The surface that this binder covers is one face of a helix on the target, together with a neighboring loop and the start of a strand. The target is Lsr2 from Nocardiaceae, a protein best known for binding DNA and organizing the bacterial chromosome.

Everything said here about structure and binding is computational: structures and outcomes alike are computed, not measured. Whether any of these designs really binds is unknown.

Target, Lsr2: MIIRISDLEVTVHESDDLNRMHVESDSDHIAIDTALRSSGLGHLGEENSVVLDTAALRSRCTDPTPDWERRWAAMMDYATKKGWTRDGGRSIVAHIESQ

Starting binder: SAAAEREMREAARRVIREASEAGKLKFESEEELERLVEEVFEALMRRDFRRAIELIREHYSSEGSRREGLSEDDVIYSIIVRIFREIRRIERRA

Co-folded model of the target and the binder:
């Protein structure tokens, strides 16, 4: 899953690939934070990362495969084990990568 | 085009004036408001979002935004996003 941020807009791509998750952006951190807060998807995090609202992110996924829900739950469990979730799983941390 | 640019400035002015009327921005004069409109518009045309945020923050007023759940940054970011979306909409149409 790729969360693309450009021109203060947030789009979700490859929502069926739950084996990886990152933000793709060439925007500065202020623009990323602005886009995330204004879209209700999250905010800028620490160490070149973002904090994403799990329910809002899920609502942006538009073409799930038949067992996508089960794979989403497995991804959330894995992220929790790795320490990448916040607020009891209400949020997930993703790294920012250049486009 | 000059016509599209005038329309984009009018959209920026409309958003800033609405924010002023809602007590989210404060101005001492109409001239001050018009100066902000011009400076924010020019910054957004260059995609200088940091500068646009700084400009809006200089006029921020908490009087209209004391409602729960809204920080100063949330108000400022909302104003910027509204203006930029209007600019993009007009650009795409032109």
């Amino acid at each position: 899953m790729i969360i693309r941020i450009s021109d203060l807009e947030v789009t979700v791509h490859e929502s069926d690939d739950l084996n990886r998750m990152h933000v793709e952006s060439d925007s500065d951190h202020i623009a990323i934070d602005t886009a995330l807060r204004s879209s209700g998807l999250g905010h800028l995090g620490e160490e070149n990362s973002v904090v994403l609202d799990t329910a809002a992110l899920r609502s942006r996924c538009t073409d799930p495969t038949p067992d996508w829900e089960r794979r989403w739950a497995a991804m959330m469990d894995y992220a929790t084990k790795k320490g990448w979730t916040r607020d009891g799983g209400r949020s997930i941390v993703a790294h920012i990568e250049s486009q | 085009s000059a016509a599209a640019e005038r329309e984009m400035r009018e959209a920026a002015r409309r958003v800033i004036r609405e924010a002023s009327e809602a007590g989210k921005l404060k101005f001492e004069s109409e001239e001050e408001l018009e100066r902000l409109v011009e400076e924010v518009f020019e910054a957004l045309m260059r995609r200088d979002f940091r500068r646009a945020i700084e400009l809006i923050r200089e006029h921020y007023s908490s009087e209209g935004s004391r409602r729960e759940g809204l920080s100063e940054d949330d108000v400022i970011y909302s104003i910027i996003v509204r203006i930029f979306r209007e600019i993009r909409r007009i650009e795409r149409r032109a």

The target's helix offers Ile30, Ala31, Thr34, Arg37 and Ser38, a strip that runs from oily to polar. Beside it, the loop brings Asp7 and Leu8, and the strand adds Glu9. The patch therefore mixes oily ground with acids and a positive charge.

The binder meets it with a loop and two helices. Arg47, in the loop, pairs with the target's Asp7. On helix 3, Phe49 lies against Leu8 and Ala31, and Arg50 against Ile30. Helix 5 brings Tyr77, Val81, Phe84, Arg88 and Arg92 along the rest of the patch.

Each variant starts from the best design so far, and its changes are kept only if the calculation favors them.

## R50I

In the starting design, Arg50 of the binder's helix 3 rests against the target's Ile30. Does an oily isoleucine suit this spot better than a charged arginine?

The calculation disfavors the change, so Arg50 stays. The model finds no placement of this variant that can be trusted, so there are no new contacts to read. The loss is a little surprising, since isoleucine against isoleucine is a natural match, and the contacts don't explain it.

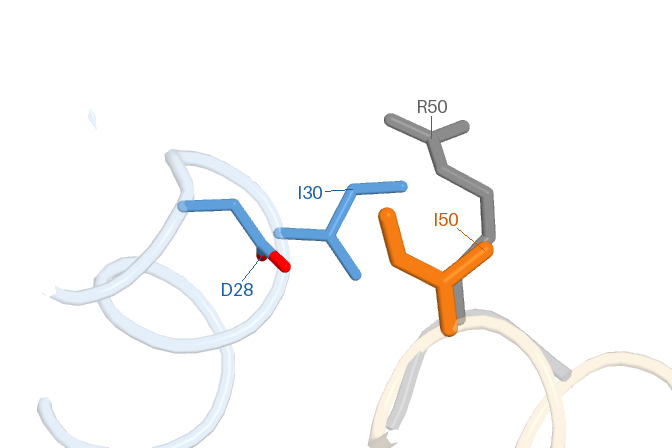
R50I in close-up, with the old side chain in gray, the new one in orange, and the target's Asp28 and Ile30 in blue. In every panel, a dashed line is a polar contact in that particular model; the text counts only contacts that most of the models share.

## F84Y

Phe84, on the binder's helix 5, covers the target's Asp7 and Leu8. What does one added hydroxyl do here?

F84Y is expected to hurt, and phenylalanine remains. The variant has no reliable modelled placement. A likely reason is that the hydroxyl makes the ring more polar where it meets the oily Leu8.

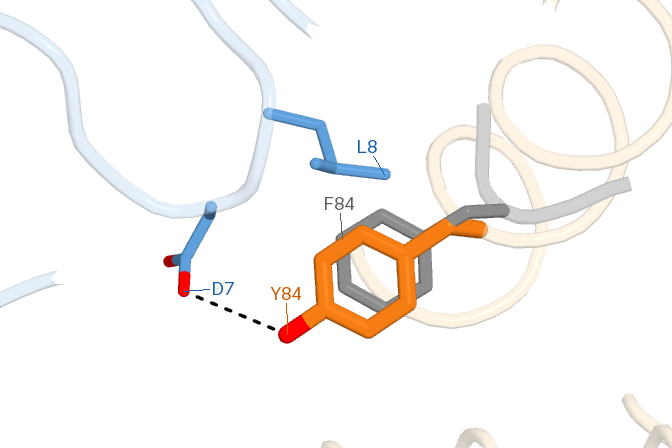
F84Y beside the target's Asp7 and Leu8.

## Y77L/R88K

Two changes on helix 5 come together. Tyr77 lies on the target's Thr34 and Arg37, while Arg88 touches Asp7 and forms salt bridges with both Asp7 and Glu9. Can a smaller oily residue and a different positive charge do these jobs?

The pair is expected to help, and both changes are carried forward. Leu77 still covers Thr34 and Arg37. Lys88 keeps its salt bridge with Asp7 but gives up the one with Glu9. Perhaps the aromatic ring was never essential at 77, though the two changes can't be credited separately.

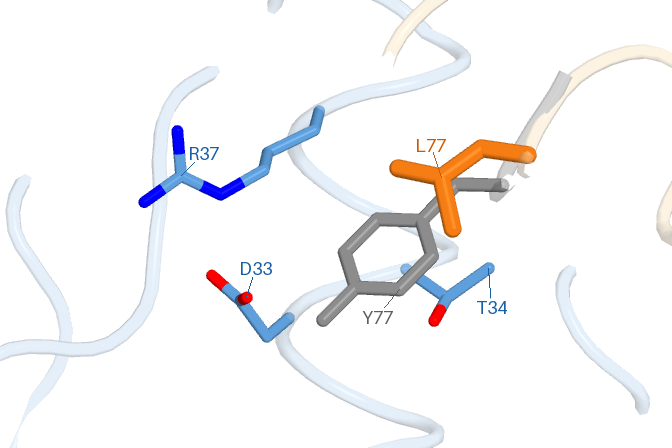
Y77L beside the target's Asp33, Thr34 and Arg37.

## R47K/L77A

Arg47 in the loop has a salt bridge with the target's Asp7, and the new Leu77 sits on Thr34 and Arg37. How does the design respond when the first becomes lysine and the second shrinks to alanine?

The calculation favors this variant too, and it becomes the best design so far. Lys47 keeps the salt bridge and also lies against Asp7. Ala77 touches Thr34 and Ser38. Elsewhere, Phe49 reaches Asp7, Arg50 pairs with Asp28, and Ile53 meets Ile30, while Lys88 keeps its charge pairing but no longer lies against Asp7. A smaller residue at 77 may let the surfaces settle closer, but the gain belongs to the pair.

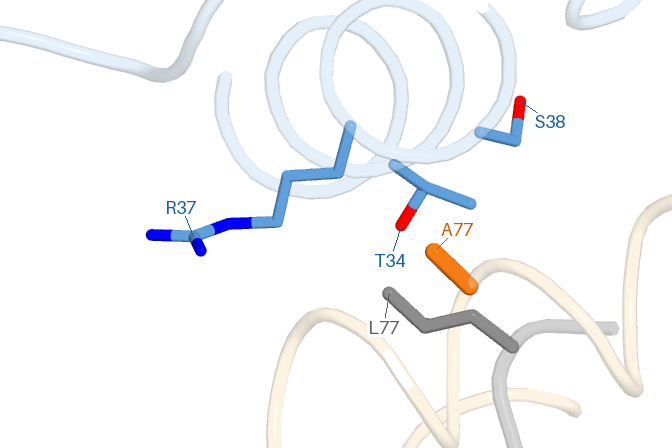
L77A beside the target's Thr34, Arg37 and Ser38.

## D74Q

Asp74, on helix 5, holds a salt bridge with the target's Arg37. What happens if that charge is replaced by a neutral glutamine?

Giving up a salt bridge sounds costly, yet D74Q is expected to help, and it is kept. Gln74 only grazes Arg37 and Gly40. Ala77 now also lies on Arg37, but Lys47 and Phe49 lose their packing against Asp7, and Arg50 loses its pairing with Asp28. On balance, the contacts don't explain the gain.

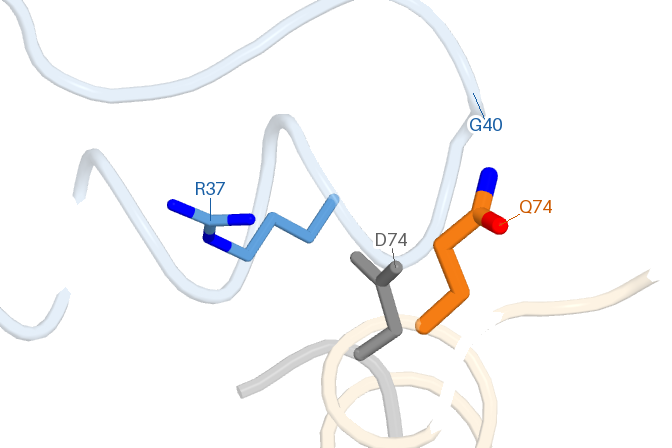
D74Q beside the target's Arg37 and Gly40.

## I53Y/R67E

Ile53, on helix 3, lightly touches the target's Ile30 and Thr34. Arg67, on helix 4, has no lasting contact with the target. Could a large aromatic ring at 53 win more of the surface, with a charge reversal at 67 alongside?

The variant is strongly disfavored by the calculation, and neither change is kept. Tyr53 has no steady contact with the target, and neither does Glu67, although the binder's Ile80 picks up Thr34. Tyrosine is bulkier and more polar than isoleucine, which may be why it fails to settle, but R67E could also share the blame.

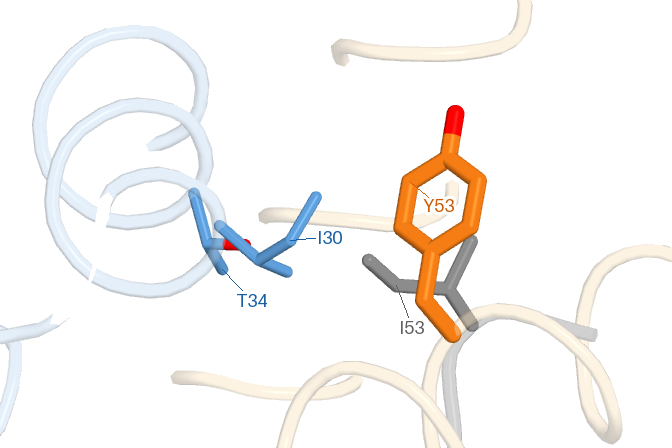
I53Y beside the target's Ile30 and Thr34.

## A77G

Ala77 now lies against Thr34, Arg37 and Ser38 of the target. What if this small side chain is removed altogether, leaving glycine?

This single change is expected to hurt badly, and alanine stays. Gly77 only brushes Thr34 and Ser38. Phe49 gains Asp7 and Ile53 gains Thr34, but Asp73 loses its salt bridge with Arg37, Val81 leaves Ser38, and Phe84 leaves Leu8. Glycine has no side chain to fill the space, and it also makes a helix more flexible, so either effect may contribute.

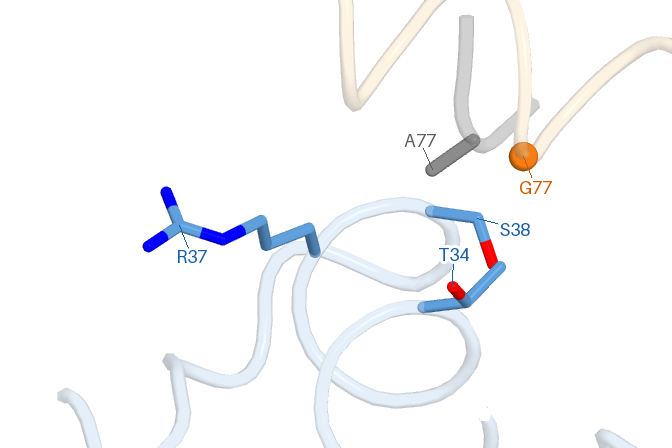
A77G beside the target's Thr34, Arg37 and Ser38.

## D73N/S78A

Asp73 lies against the target's Arg37 and forms a salt bridge with it. Ser78 barely meets Ser38. What is the effect of removing the charge from one and the hydroxyl from the other?

The calculation disfavors the variant by a wide margin, so both old residues remain. Asn73 still touches Arg37 but no longer has a salt bridge, and Ala78 makes the same faint contact as before. The lost charge pairing is the clearer suspect, though the two changes were not tried separately here.

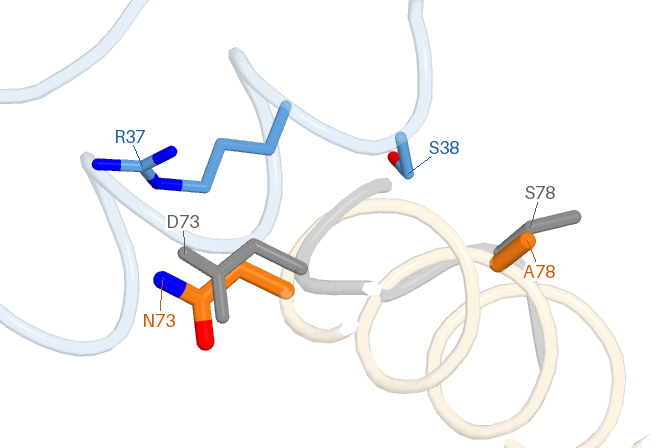
D73N and S78A beside the target's Arg37 and Ser38.

## A77Y

Ala77 touches Thr34, Arg37 and Ser38. Does the tyrosine that began at this position fit now that its surroundings have changed?

Restoring it is expected to hurt badly, and alanine stays once more. Tyr77 covers Thr34 and Arg37 but not Ser38. Asp73 loses both its packing and its salt bridge with Arg37, and Val81 loses Ser38. The large ring probably crowds its neighbors on helix 5.

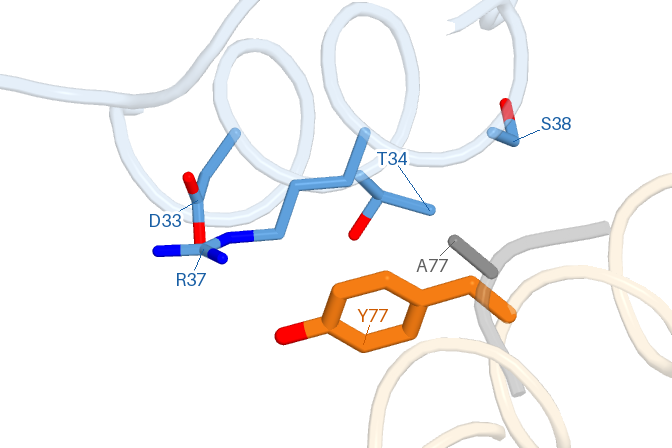
A77Y beside the target's Asp33, Thr34, Arg37 and Ser38.

## E42R/S78R

Glu42, on helix 2, makes no steady contact with the target, and Ser78 barely reaches Ser38. What if both become arginine?

The variant is favored by the calculation, and both arginines are carried forward. Arg42 still has no steady contact with the target, while Arg78 now lies against Ser38. A longer side chain at 78 can cover more of the surface, which may account for the gain, but any part played by Arg42 remains unseen.

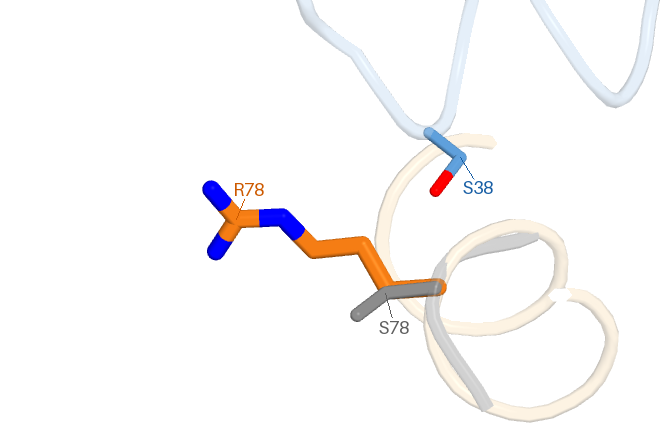
S78R beside the target's Ser38.

## S62A/V81I

Ser62 is in a loop and has no steady contact with the target. Val81, on helix 5, lies on Leu8 and Ser38. Is there room for one more carbon at 81, with the serine at 62 trimmed to alanine?

Together these changes are expected to hurt badly, and neither is kept. No dependable placement emerges, so the new contacts are unknown. Isoleucine is as oily as valine but larger, so a tight fit at 81 is one possible cause. S62A can't be ruled out as another.

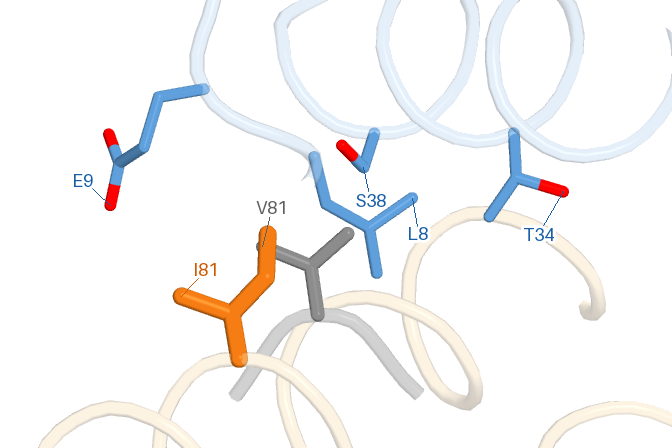
V81I beside the target's Leu8, Glu9, Thr34 and Ser38.

## F84M

Phe84 still covers Asp7 and Leu8. Can a flexible, oily methionine replace the ring?

The calculation sees almost no difference, and the best design so far keeps its phenylalanine. Met84 holds Leu8 but drops Asp7. Gln74 gains Arg37, Ile80 gains Thr34, and the side chain of Lys88 makes a hydrogen bond to the backbone of Asp7. Against that, Lys47 and Lys88 both lose their salt bridges with Asp7. These gains and losses may roughly cancel.

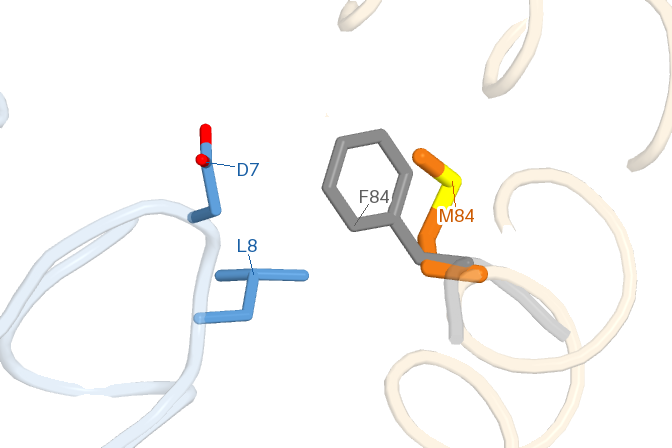
F84M beside the target's Asp7 and Leu8.

## F49G/R85L

Phe49 lies on Leu8 and Ala31, and Arg85, on helix 5, has a salt bridge with Glu9. How much does the design depend on this ring and this charge?

Heavily, it seems: the variant is strongly disfavored, and both residues stay. The model no longer gives a trustworthy placement. Glycine can't replace the oily surface of phenylalanine, and leucine can't pair with an acid, but the result doesn't divide the loss between them.

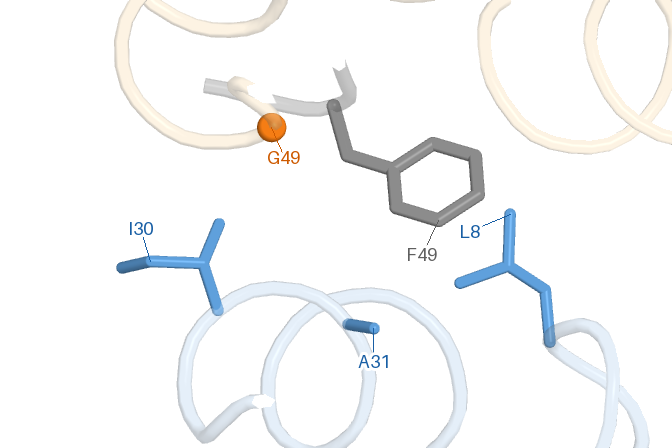
F49G beside the target's Leu8, Ile30 and Ala31.

## F49K/D73N

Phe49 covers Leu8 and Ala31, while Asp73 touches Arg37 and pairs with its charge. Would a lysine at 49 and a neutral asparagine at 73 be tolerated?

They are expected to hurt badly, so neither is adopted. Again there is no reliable placement from which to read contacts. A charged lysine is a poor match for an oily patch, and asparagine can't form the salt bridge, so both changes are plausible causes.

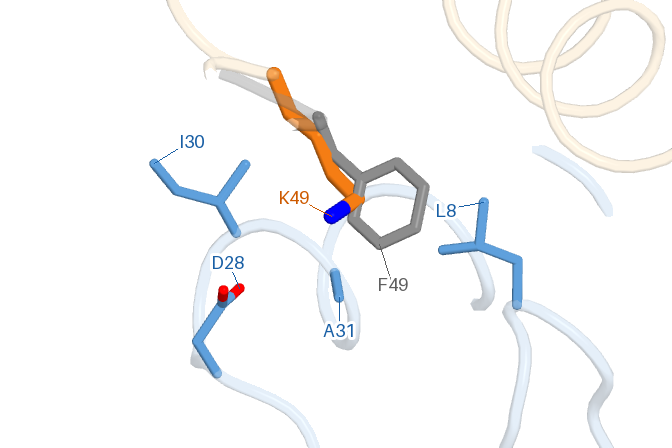
F49K beside the target's Leu8, Asp28, Ile30 and Ala31.

## F49M/R78N

Here Phe49, on Leu8 and Ala31, gives way to another oily residue, and Arg78, on Ser38, becomes a shorter polar one. Is keeping position 49 oily enough?

Not in this pairing, which the calculation disfavors, and both changes are dropped. Met49 touches Leu8, Ile30 and Thr34, so it has plenty of contact. Asn78, however, barely meets Ser38, and Lys47 loses its salt bridge with Asp7. Those weaker contacts may outweigh what methionine gains.

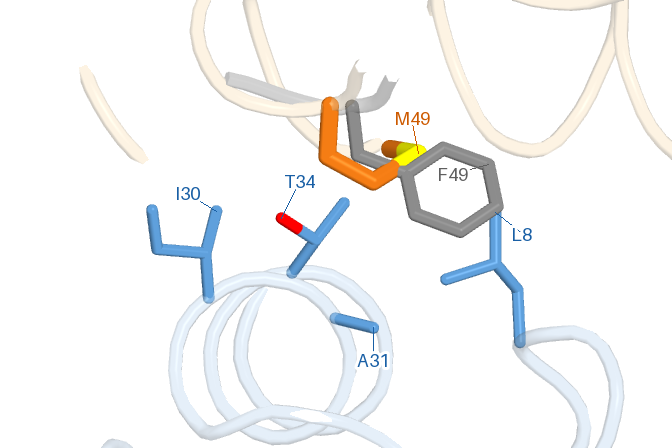
F49M beside the target's Leu8, Ile30, Ala31 and Thr34.

## Q74E/A77G

Gln74 grazes Arg37, and Ala77 lies on Thr34, Arg37 and Ser38. Can an acid at 74, facing a positive residue, make up for glycine at 77?

The variant is expected to hurt badly, and the best design so far is unchanged. Glu74 gets no closer to Arg37 than glutamine did, and Gly77 only brushes Thr34 and Ser38. Ile53 gains Thr34, but Asp73 loses its salt bridge with Arg37 and ends near Asp33, a like charge. Val81 and Phe84 also lose contacts. Since glycine at 77 does similar harm alone, it probably matters here too.

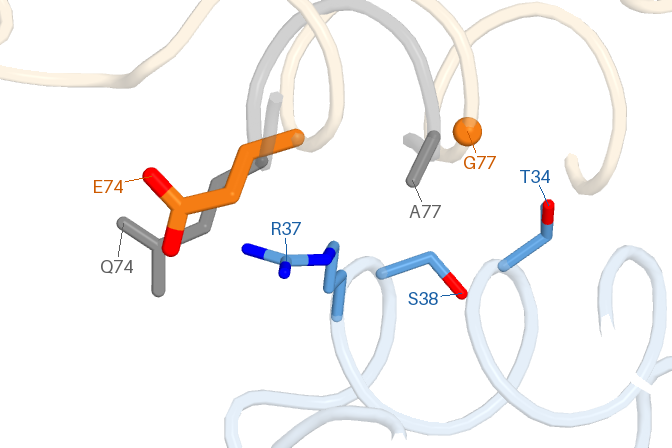
A77G and Q74E beside the target's Thr34, Arg37 and Ser38.

## D73Y

Asp73 both touches the target's Arg37 and pairs with it. Could an aromatic ring lying on the arginine serve as well?

This lone change is strongly disfavored by the calculation, so Asp73 stays. Tyr73 does lie against Arg37, but the salt bridge is gone. Contact without the negative charge appears not to be enough.

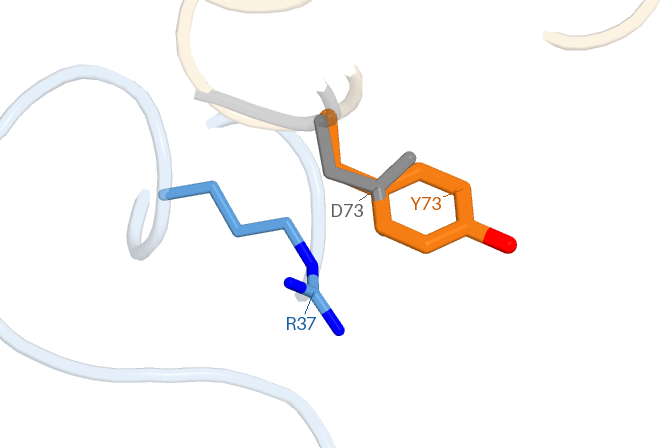
D73Y beside the target's Arg37.

## What this target wants from a binder

The best design overall is the one that took in E42R/S78R. It also carries R47K, D74Q, Y77A and R88K relative to the start, and the calculation favors it by a large margin over the starting design.

Final binder: SAAAEREMREAARRVIREASEAGKLKFESEEELERLVEEVFRALMRKDFRRAIELIREHYSSEGSRREGLSEDQVIARIIVRIFREIKRIERRA

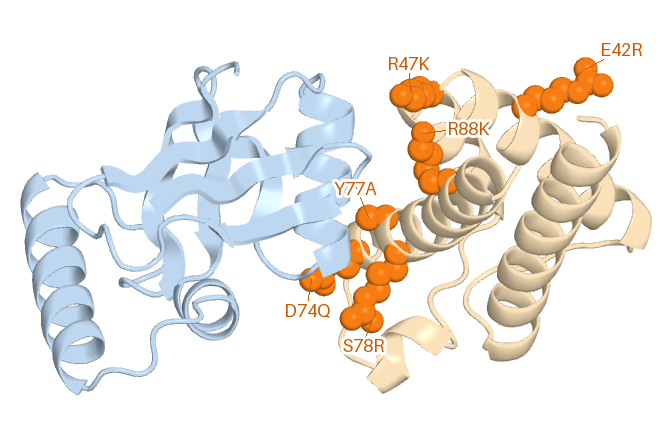
The whole final complex, with the target in pale blue, the binder in pale orange, and the side chains that differ from the start as orange spheres.

The predictions favor a binder that matches the patch zone by zone. Near the acids, positive side chains suit Asp7 and Glu9: Lys47 and Lys88 pair with the first and Arg85 with the second. Lysine serves at 47 and 88, though both arrived alongside other changes.

Over Leu8 and Ala31, the safest choices are oily. Phe84 can become methionine at little predicted cost, but not tyrosine. Phe49 is best left alone, although every replacement there came with a second change, so its own weight is uncertain. The same doubt covers Val81, where isoleucine was tried only with S62A. Arg50 is preferred to isoleucine beside Ile30, for reasons the contacts don't show.

Position 77 gives the clearest lesson about size. Alanine fits against Thr34, Arg37 and Ser38, while glycine and tyrosine, each tested alone, are both expected to hurt badly. Nearby, position 73 seems to need a negative charge for Arg37, since tyrosine alone fails there and asparagine fails in both its pairings. That need is local: at 74, neutral glutamine is favored over aspartate. At 78, a long arginine reaching Ser38 looks useful, though never proven alone.

What the predictions advise against, then, is a gap or a bulky ring at 77, the loss of the acid at 73, and added polarity over Leu8.